Student: The target is an acyl carrier protein from Streptomycetaceae: MADLRADVVAFLRSRRPDLADIPPDLDLIEAEILDSLGFMVLLTLLEERTGHEFDLDTVTREDYRTLARMEERLLARLPDPGPGSGARLPAAGPGGREGRA

The starting nanobody is: EVQLVESGGGLVQPGGSLRLSCAASGRIFDGSAAGWYRQAPGKGRELVAGISDDGSETGYADSVKGRFTISRDNAKNTLYLQMNSLRPEDTAVYYCAFLLELLRGDLFHFKMYWGQGTLVTVSS

Modelled complex:
Amino acid sequence: MADLRADVVAFLRSRRPDLADIPPDLDLIEAEILDSLGFMVLLTLLEERTGHEFDLDTVTREDYRTLARMEERLLARLPDPGPGSGARLPAAGPGGREGRA
Amino acid sequence: EVQLVESGGGLVQPGGSLRLSCAASGRIFDGSAAGWYRQAPGKGRELVAGISDDGSETGYADSVKGRFTISRDNAKNTLYLQMNSLRPEDTAVYYCAFLLELLRGDLFHFKMYWGQGTLVTVSS
């Protein structure tokens, strides 16, 4: 079964291939591993893997500052990843409308 | 108001080119990461291309790499997507999007702003 944490680590390593591991407490923002573009890409990856659309009003900069924070605040709330890890098909619908009439 | 105005969509033959534009207010455009997403009928929304707030970093989906170019003109508050060598599988509604961090109390929260979409049809 694919591990979302492993997917996140692989993404972070693609941005910093010089690191053997990403320490859980490394400040990803201060280390310039994640900026707003990096987060946009990461968000899309997680939504594609899980089919889950994040409520961005509940997400802050601190939620992705470290791997430990991501795991605690973001990843633990996601459903299991699907088998389509190579596809870039987010489940999100068009523009900021919530799903009610 | 927050307005995002997309343009440039249309019908084009395979192998053709289109240039999409997205004009945004300065409050949305300044300091935001931006991207183009697309959604084909019956499929989920896909991030096609993204660009950093100062334009120094870009990223592309593998399906469009080498054919599409994202750019931004910060003086005109406009985001662009140049689409070359178009294929039928590129047919979709294309949306511009901007990701901002907004201060609310003591914490920065994310906000994603979306355009209304512009249809690109690639067909003979």
């Amino acid at each position: 079964m694919a591990d979302l944490r492993a997917d996140v680590v692989a993404f972070l390593r693609s941005r910093r291939p010089d690191l053997a591991d990403i320490p859980p407490d490394l400040d990803l923002i201060e280390a310039e591993i994640l900026d707003s573009l990096g987060f946009m890409v990461l968000l899309t990856l997680l939504e594609e893997r899980t089919g889950h659309e994040f409520d961005l009003d509940t997400v802050t900069r601190e939620d992705y500052r470290t791997l430990a924070r991501m795991e605690e605040r973001l990843l633990a709330r996601l459903p299991d990843p699907g088998p389509g890890s190579g596809a870039r098909l987010p489940a999100a619908g068009p523009g900021g409308r919530e799903g009610r009439a | 108001e927050v307005q995002l105005v997309e343009s440039g969509g249309g019908l084009v033959q395979p192998g053709g080119s289109l240039r999409l534009s997205c004009a945004a207010s300065g409050r949305i455009f300044d300091g935001s990461a931006a991207g183009w997403y697309r959604q084909a009928p019956g499929k989920g929304r896909e991030l096609v291309a993204g660009i950093s707030d100062d334009g120094s970093e870009t990223g592309y989906a593998d399906s469009v790499k080498g054919r599409f170019t994202i750019s931004r003109d910060n003086a005109k508050n406009t985001l662009y997507l140049q689409m070359n060598s178009l294929r039928p599988e590129d047919t979709a509604v294309y949306y511009c999007a901007f990701l901002l961090e907004l201060l609310r109390g003591d914490l920065f929260h994310f906000k994603m702003y979306w355009g209304q979409g512009t249809l690109v049809t690639v067909s003979s």

Where do they meet?

Tutor: Numbering each chain sequentially, the nanobody covers the target's helical stretch from S36 to T44, while its CDR3 loop also reaches target L56 to Y64. All structures and binding effects here are computed, not measured. Substituted residues are always the binder's, and what they touch is the target's.

Student: A33 rests on S36 and L37, S52 grazes L37, and L99 meets S36 and M40. Could A33→I + S52→G + L99→Q cost the binder some grip?

Tutor: Yes, the predicted grip loosens greatly, and no reliable pose emerges. Isoleucine may crowd the helix, while glutamine puts a polar group against greasy target M40.

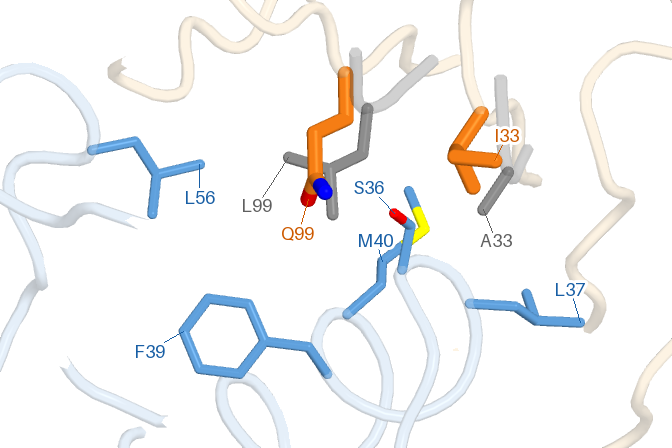
A33→I + L99→Q near target S36, L37 and M40, with old side chains gray, new ones orange and target residues blue. In every panel, a dashed line is a polar contact in that particular model; the text counts only contacts that most of the models share.

Student: G31 has no steady contact, F108 lies against R61, and M112 against M40 and L56. How does G31→D + F108→W + M112→R stack up against the start?

Tutor: Ahead on predicted binding, so all three carry forward. In a shifted pose, R112 forms salt bridges with target E47 and E53, W108 adds a backbone hydrogen bond to R61, and D31 brushes S36 and R61. Charge pairing plausibly helps, though no substitution is isolated.

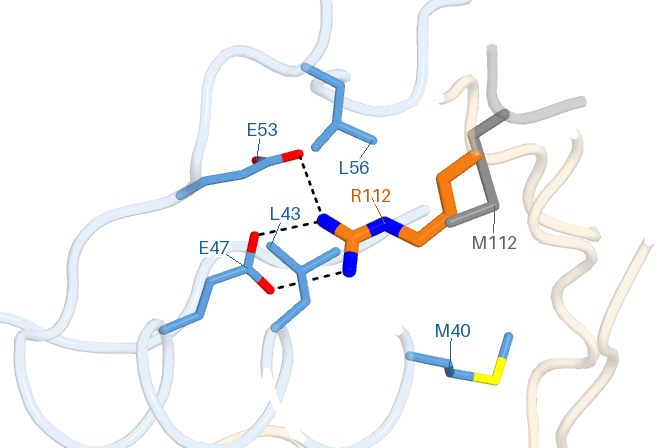
M112→R among target M40, E47, E53 and L56.

Student: A33 sits on S36 and L37, L107 on T60, and K111 skims L56. Assume A33→G + L107→T + K111→Y were introduced. Is binding predicted to drop?

Tutor: Yes, it is predicted to drop. T107 keeps T60 and Y111 grazes D57, but G33 only brushes the helix, and binder E101 loses its hydrogen bond to target Y64. Alanine's methyl group may help seat the nanobody.

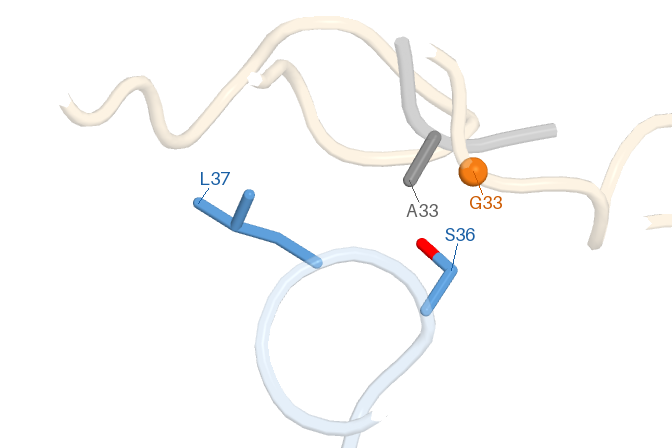
A33→G beside target S36 and L37.

Student: I51, F98 and R104 lightly touch L37, M40 and D57, respectively. Is I51→A + F98→R + R104→L expected to increase affinity?

Tutor: No, a decrease is expected. A51 and R98 remain marginal and L104 loses contact, although binder K111 gains a salt bridge to target D57. The contacts don't explain the loss.

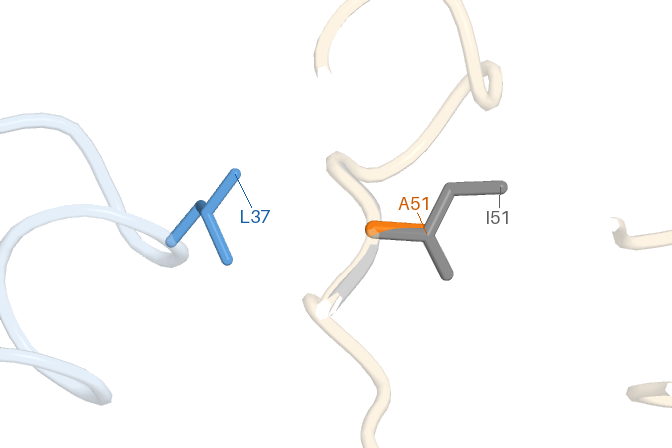
I51→A near target L37, with the old binder laid onto the new pose.

Student: A34 grazes M40, while L107 and H109 lean on T60. Is the binder improved by A34→F + L107→E + H109→R?

Tutor: It appears not; modelled binding worsens. Those contacts persist and R109 hydrogen-bonds to the backbone of target D57, but binder Y37 loses its packing against target T44. Bulky F34 may disturb how the framework sits.

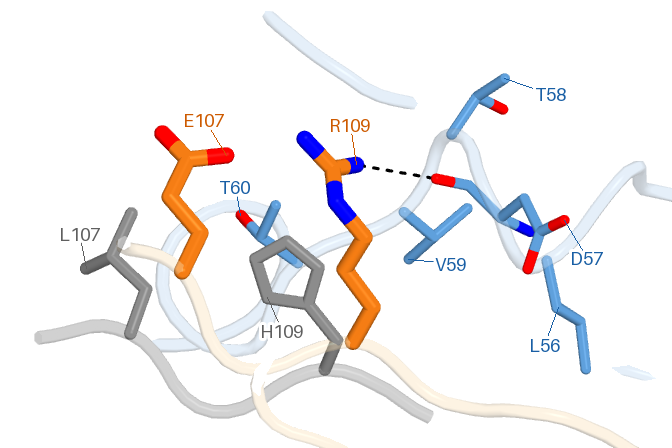
H109→R + L107→E near target D57 and T60, with the old binder laid onto the new pose.

Student: E101 pairs with R61 and hydrogen-bonds to Y64; A34 skims M40, and K111 skims L56. Any binding benefit from A34→L + E101→Y + K111→W?

Tutor: None. It's a large predicted liability. With no dependable pose, the cause is unclear, though position 34 again gains bulk.

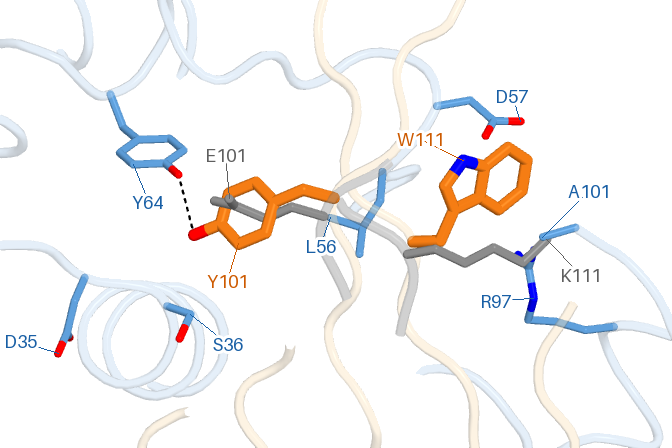
E101→Y + K111→W near target L56, D57 and Y64.

Student: A33 contacts S36 and L37, T58 brushes L37, and H109 rests on T60. Could A33→L + T58→L + H109→N weaken the grip?

Tutor: Yes, the modelled grip loosens sharply. L33 keeps only S36, while L58 and N109 make glancing contacts. Binder E57 loses its salt bridge to target R15, and E101 its bond to target Y64. Leucine at 33 may push the helix away.

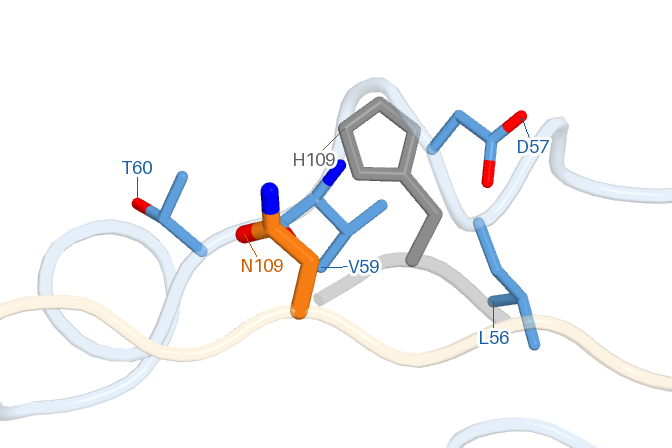
H109→N beside target L56, D57, V59 and T60.

Student: A97 and F98 graze M40, and F110 nestles against F39, L56 and Y64. How does A97→P + F98→D + F110→M compare with the best design so far?

Tutor: Far behind in predicted binding, with no trustworthy pose. Proline and a new charge at the base of CDR3 could distort the loop.

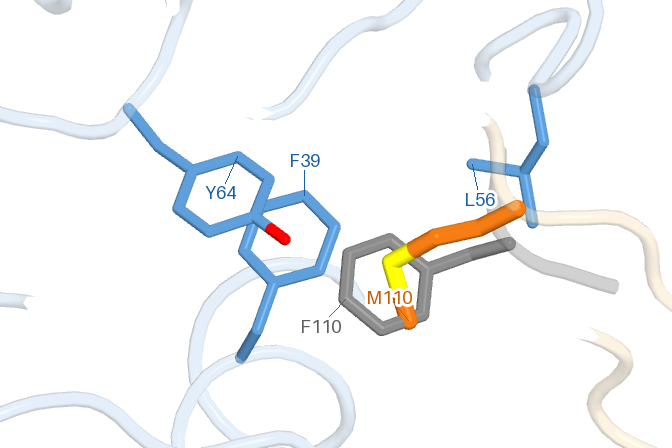
F110→M among target F39, L56 and Y64.

Student: E57 pairs with R15, touches L37 and lies near the like-charged D35; A33 meets S36 and L37, and L107 meets T60. With A33→H + E57→W + L107→W, is binding predicted to drop?

Tutor: Yes, a steep drop is predicted, and the pose is uncertain. All three side chains grow, so crowding is plausible, and tryptophan cannot keep the salt bridge.

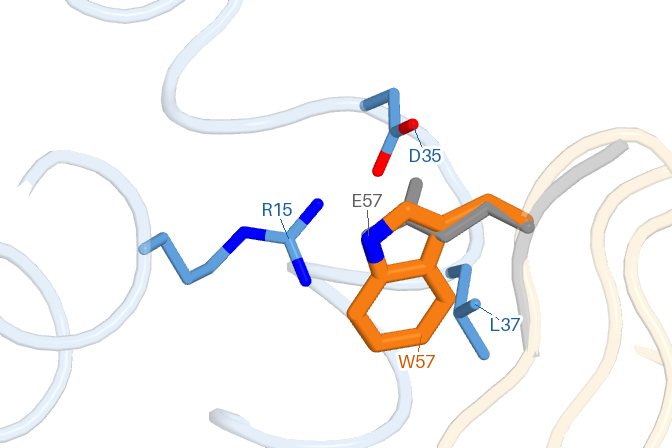
E57→W near target R15, D35 and L37, with the variant laid onto the earlier pose.

Student: E101 bonds to R61 and Y64, H109 touches T60, and F110 meets F39, L56 and Y64. Is E101→F + H109→R + F110→P expected to raise affinity?

Tutor: Yes, an increase is expected, making this the best design so far. The pose shifts, and F101 spreads over target S36, F39, R61 and Y64. P110 fits against F39, L56 and V59, and R109 bonds to D57's backbone. Compact proline may leave room for the new ring, whose packing could repay the lost salt bridge.

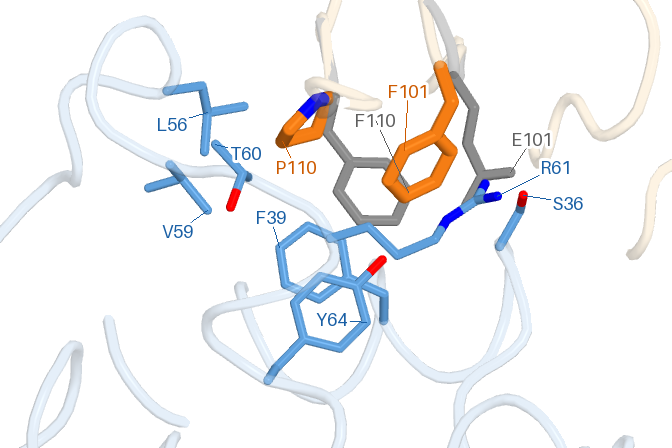
F110→P + E101→F near target F39, L56, V59 and Y64, with the old binder laid onto the new pose.

Student: I51 grazes L37, E57 now lies on L37 and P94, and P110 on F39, L56 and V59. Does I51→M + E57→A + P110→D improve the binder?

Tutor: It appears not; computed binding is far worse. M51 and A57 skim L37. D110 gains bonds to target R61 and Y64 but leaves L56 and V59, and binder F101 loses Y64. Polar bonds seem a poor exchange for that hydrophobic fit.

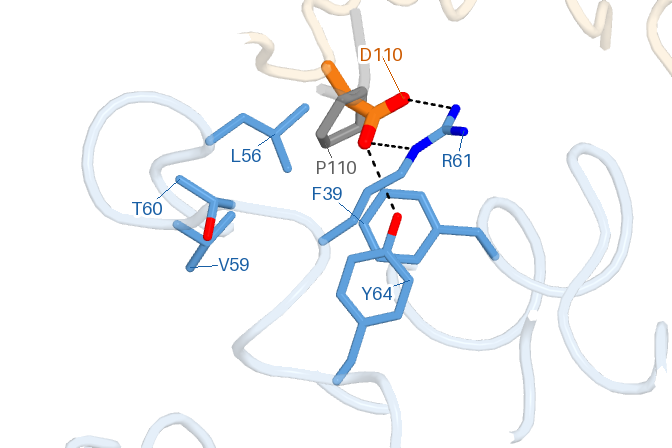
P110→D among target F39, L56, V59, R61 and Y64.

Student: A34 brushes M40, with E57 and P110 placed as before. Any benefit from A34→T + E57→L + P110→Y?

Tutor: None; predicted binding suffers badly. T34 and L57 touch only lightly. Y110 moves onto target S36, F39 and Y64, while binder F101 loses Y64 and W108 its backbone bond to R61. The rings at 101 and 110 may compete for space.

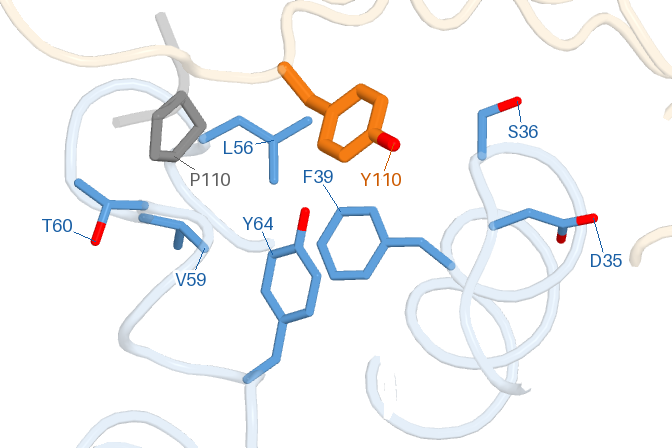
P110→Y among target S36, F39, L56 and Y64.

Student: D31 now hydrogen-bonds to S36, D106 has no steady partner, and R109 engages D57 and T60. Could D31→G + D106→G + R109→H cost some grip?

Tutor: No, the predicted grip stays about as before, and the substitutions aren't kept. Neither glycine makes steady contact, while H109 keeps T60 and bonds to target V59's backbone instead. D31's bonds look dispensable.

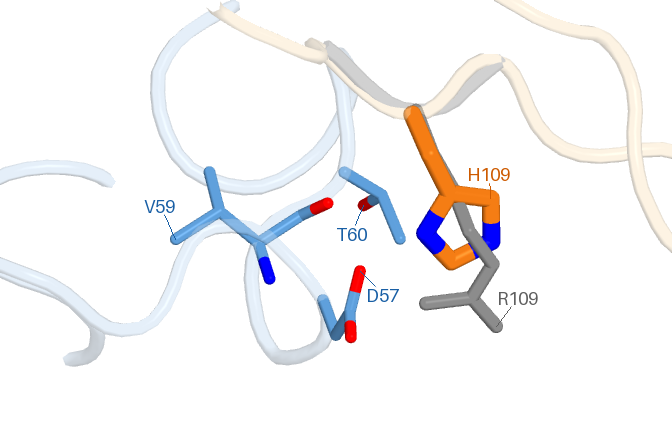
R109→H beside target D57, V59 and T60.

Student: D31 bonds to S36, L99 covers F39 and M40, and R112 touches L43 while pairing with E47 and E53. How does D31→Q + L99→F + R112→K stack up?

Tutor: Far behind on modelled binding. Q31 loses contact and K112 forms neither salt bridge. F99 additionally reaches target S36 and L43, but its ring may be too bulky there.

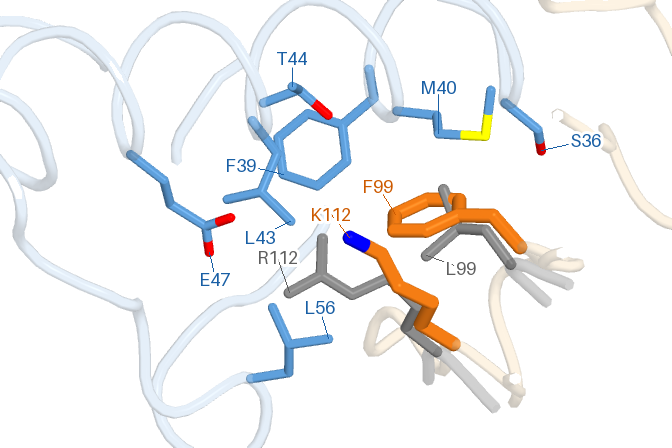
L99→F + R112→K near target F39, M40, L43 and E47.

Student: D31 bonds to S36, I51 skims L37, and T58 skims A92 and G93. Assuming D31→Y + I51→D + T58→S, is binding predicted to fall?

Tutor: Yes, it is predicted to fall. Y31 has no steady contact, and D51 and S58 graze L37. Position 51 usually faces a nanobody's core, where a charge could be disruptive.

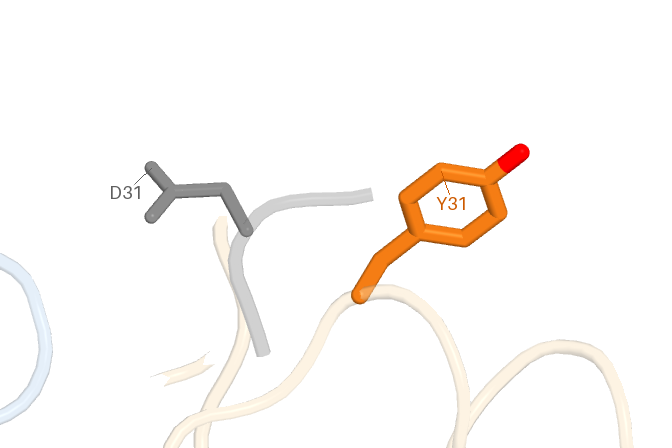
D31→Y, with the old binder laid onto the new pose and no target residue close enough to draw.

Student: E57 sits near D35, T58 brushes A92 and G93, and R112 pairs with E47 and E53. Is E57→K + T58→I + R112→K expected to increase affinity?

Tutor: No, little change is expected, so the best design so far stays. K57 pairs with target D35, though near positive R15, I58 remains peripheral, and K112 loses both salt bridges. Gain and loss may cancel.

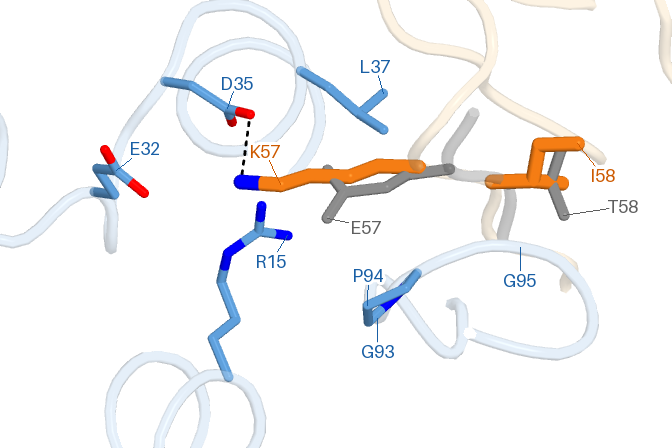
E57→K + T58→I near target R15, D35, L37 and G93.

Student: D31 holds S36, P110 meets F39, L56 and V59, and R112 has its salt bridges. Is the binder improved by D31→Y + P110→D + R112→K?

Tutor: It appears not; predicted binding worsens greatly. Y31 loses contact and K112 settles on L56. D110 again bonds to target R61 and Y64 while binder F101 loses Y64, suggesting that aspartate pulls the loop off its hydrophobic seat.

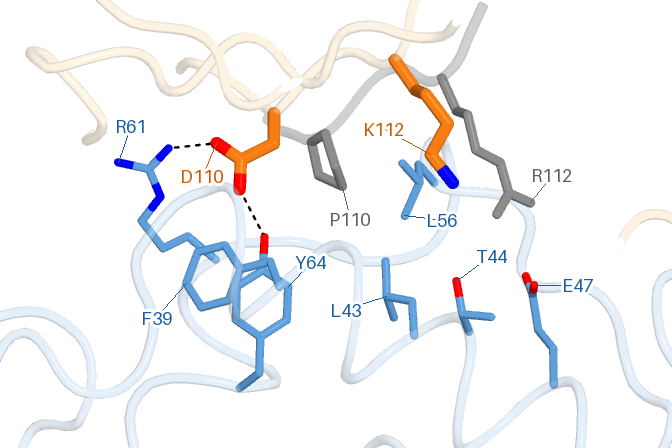
P110→D + R112→K near target E47, L56, R61 and Y64.

Student: Which design comes out best across the rounds?

Tutor: The one carrying G31→D + E101→F + F108→W + H109→R + F110→P + M112→R. It is predicted to bind far better than the start, with moderate confidence in its interface: EVQLVESGGGLVQPGGSLRLSCAASGRIFDDSAAGWYRQAPGKGRELVAGISDDGSETGYADSVKGRFTISRDNAKNTLYLQMNSLRPEDTAVYYCAFLLFLLRGDLWRPKRYWGQGTLVTVSS

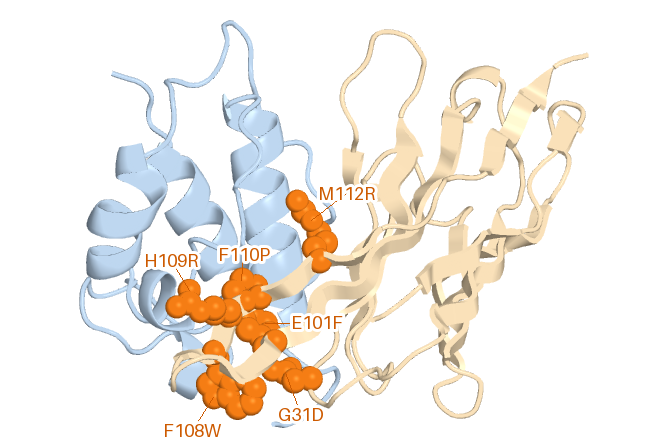
The final complex, with the target pale blue, the binder pale orange and side chains that differ from the start as orange spheres.

Student: What does this target want from a binder?

Tutor: Substitutions came in groups, so individual roles are inferred. The predictions favor hydrophobic cover for target F39, L56, V59 and Y64, best supplied by phenylalanine at binder 101 with proline at 110. They favor small alanine at 33 and leucine at 99 against the helix, tryptophan at 108 on target R61, and arginine at 112 facing target E47 and E53. Binder 109 seems to accept arginine or histidine. They disfavor resizing 33, enlarging 34, putting charge at 51 or 98, and placing aspartate or tyrosine at 110 alongside F101.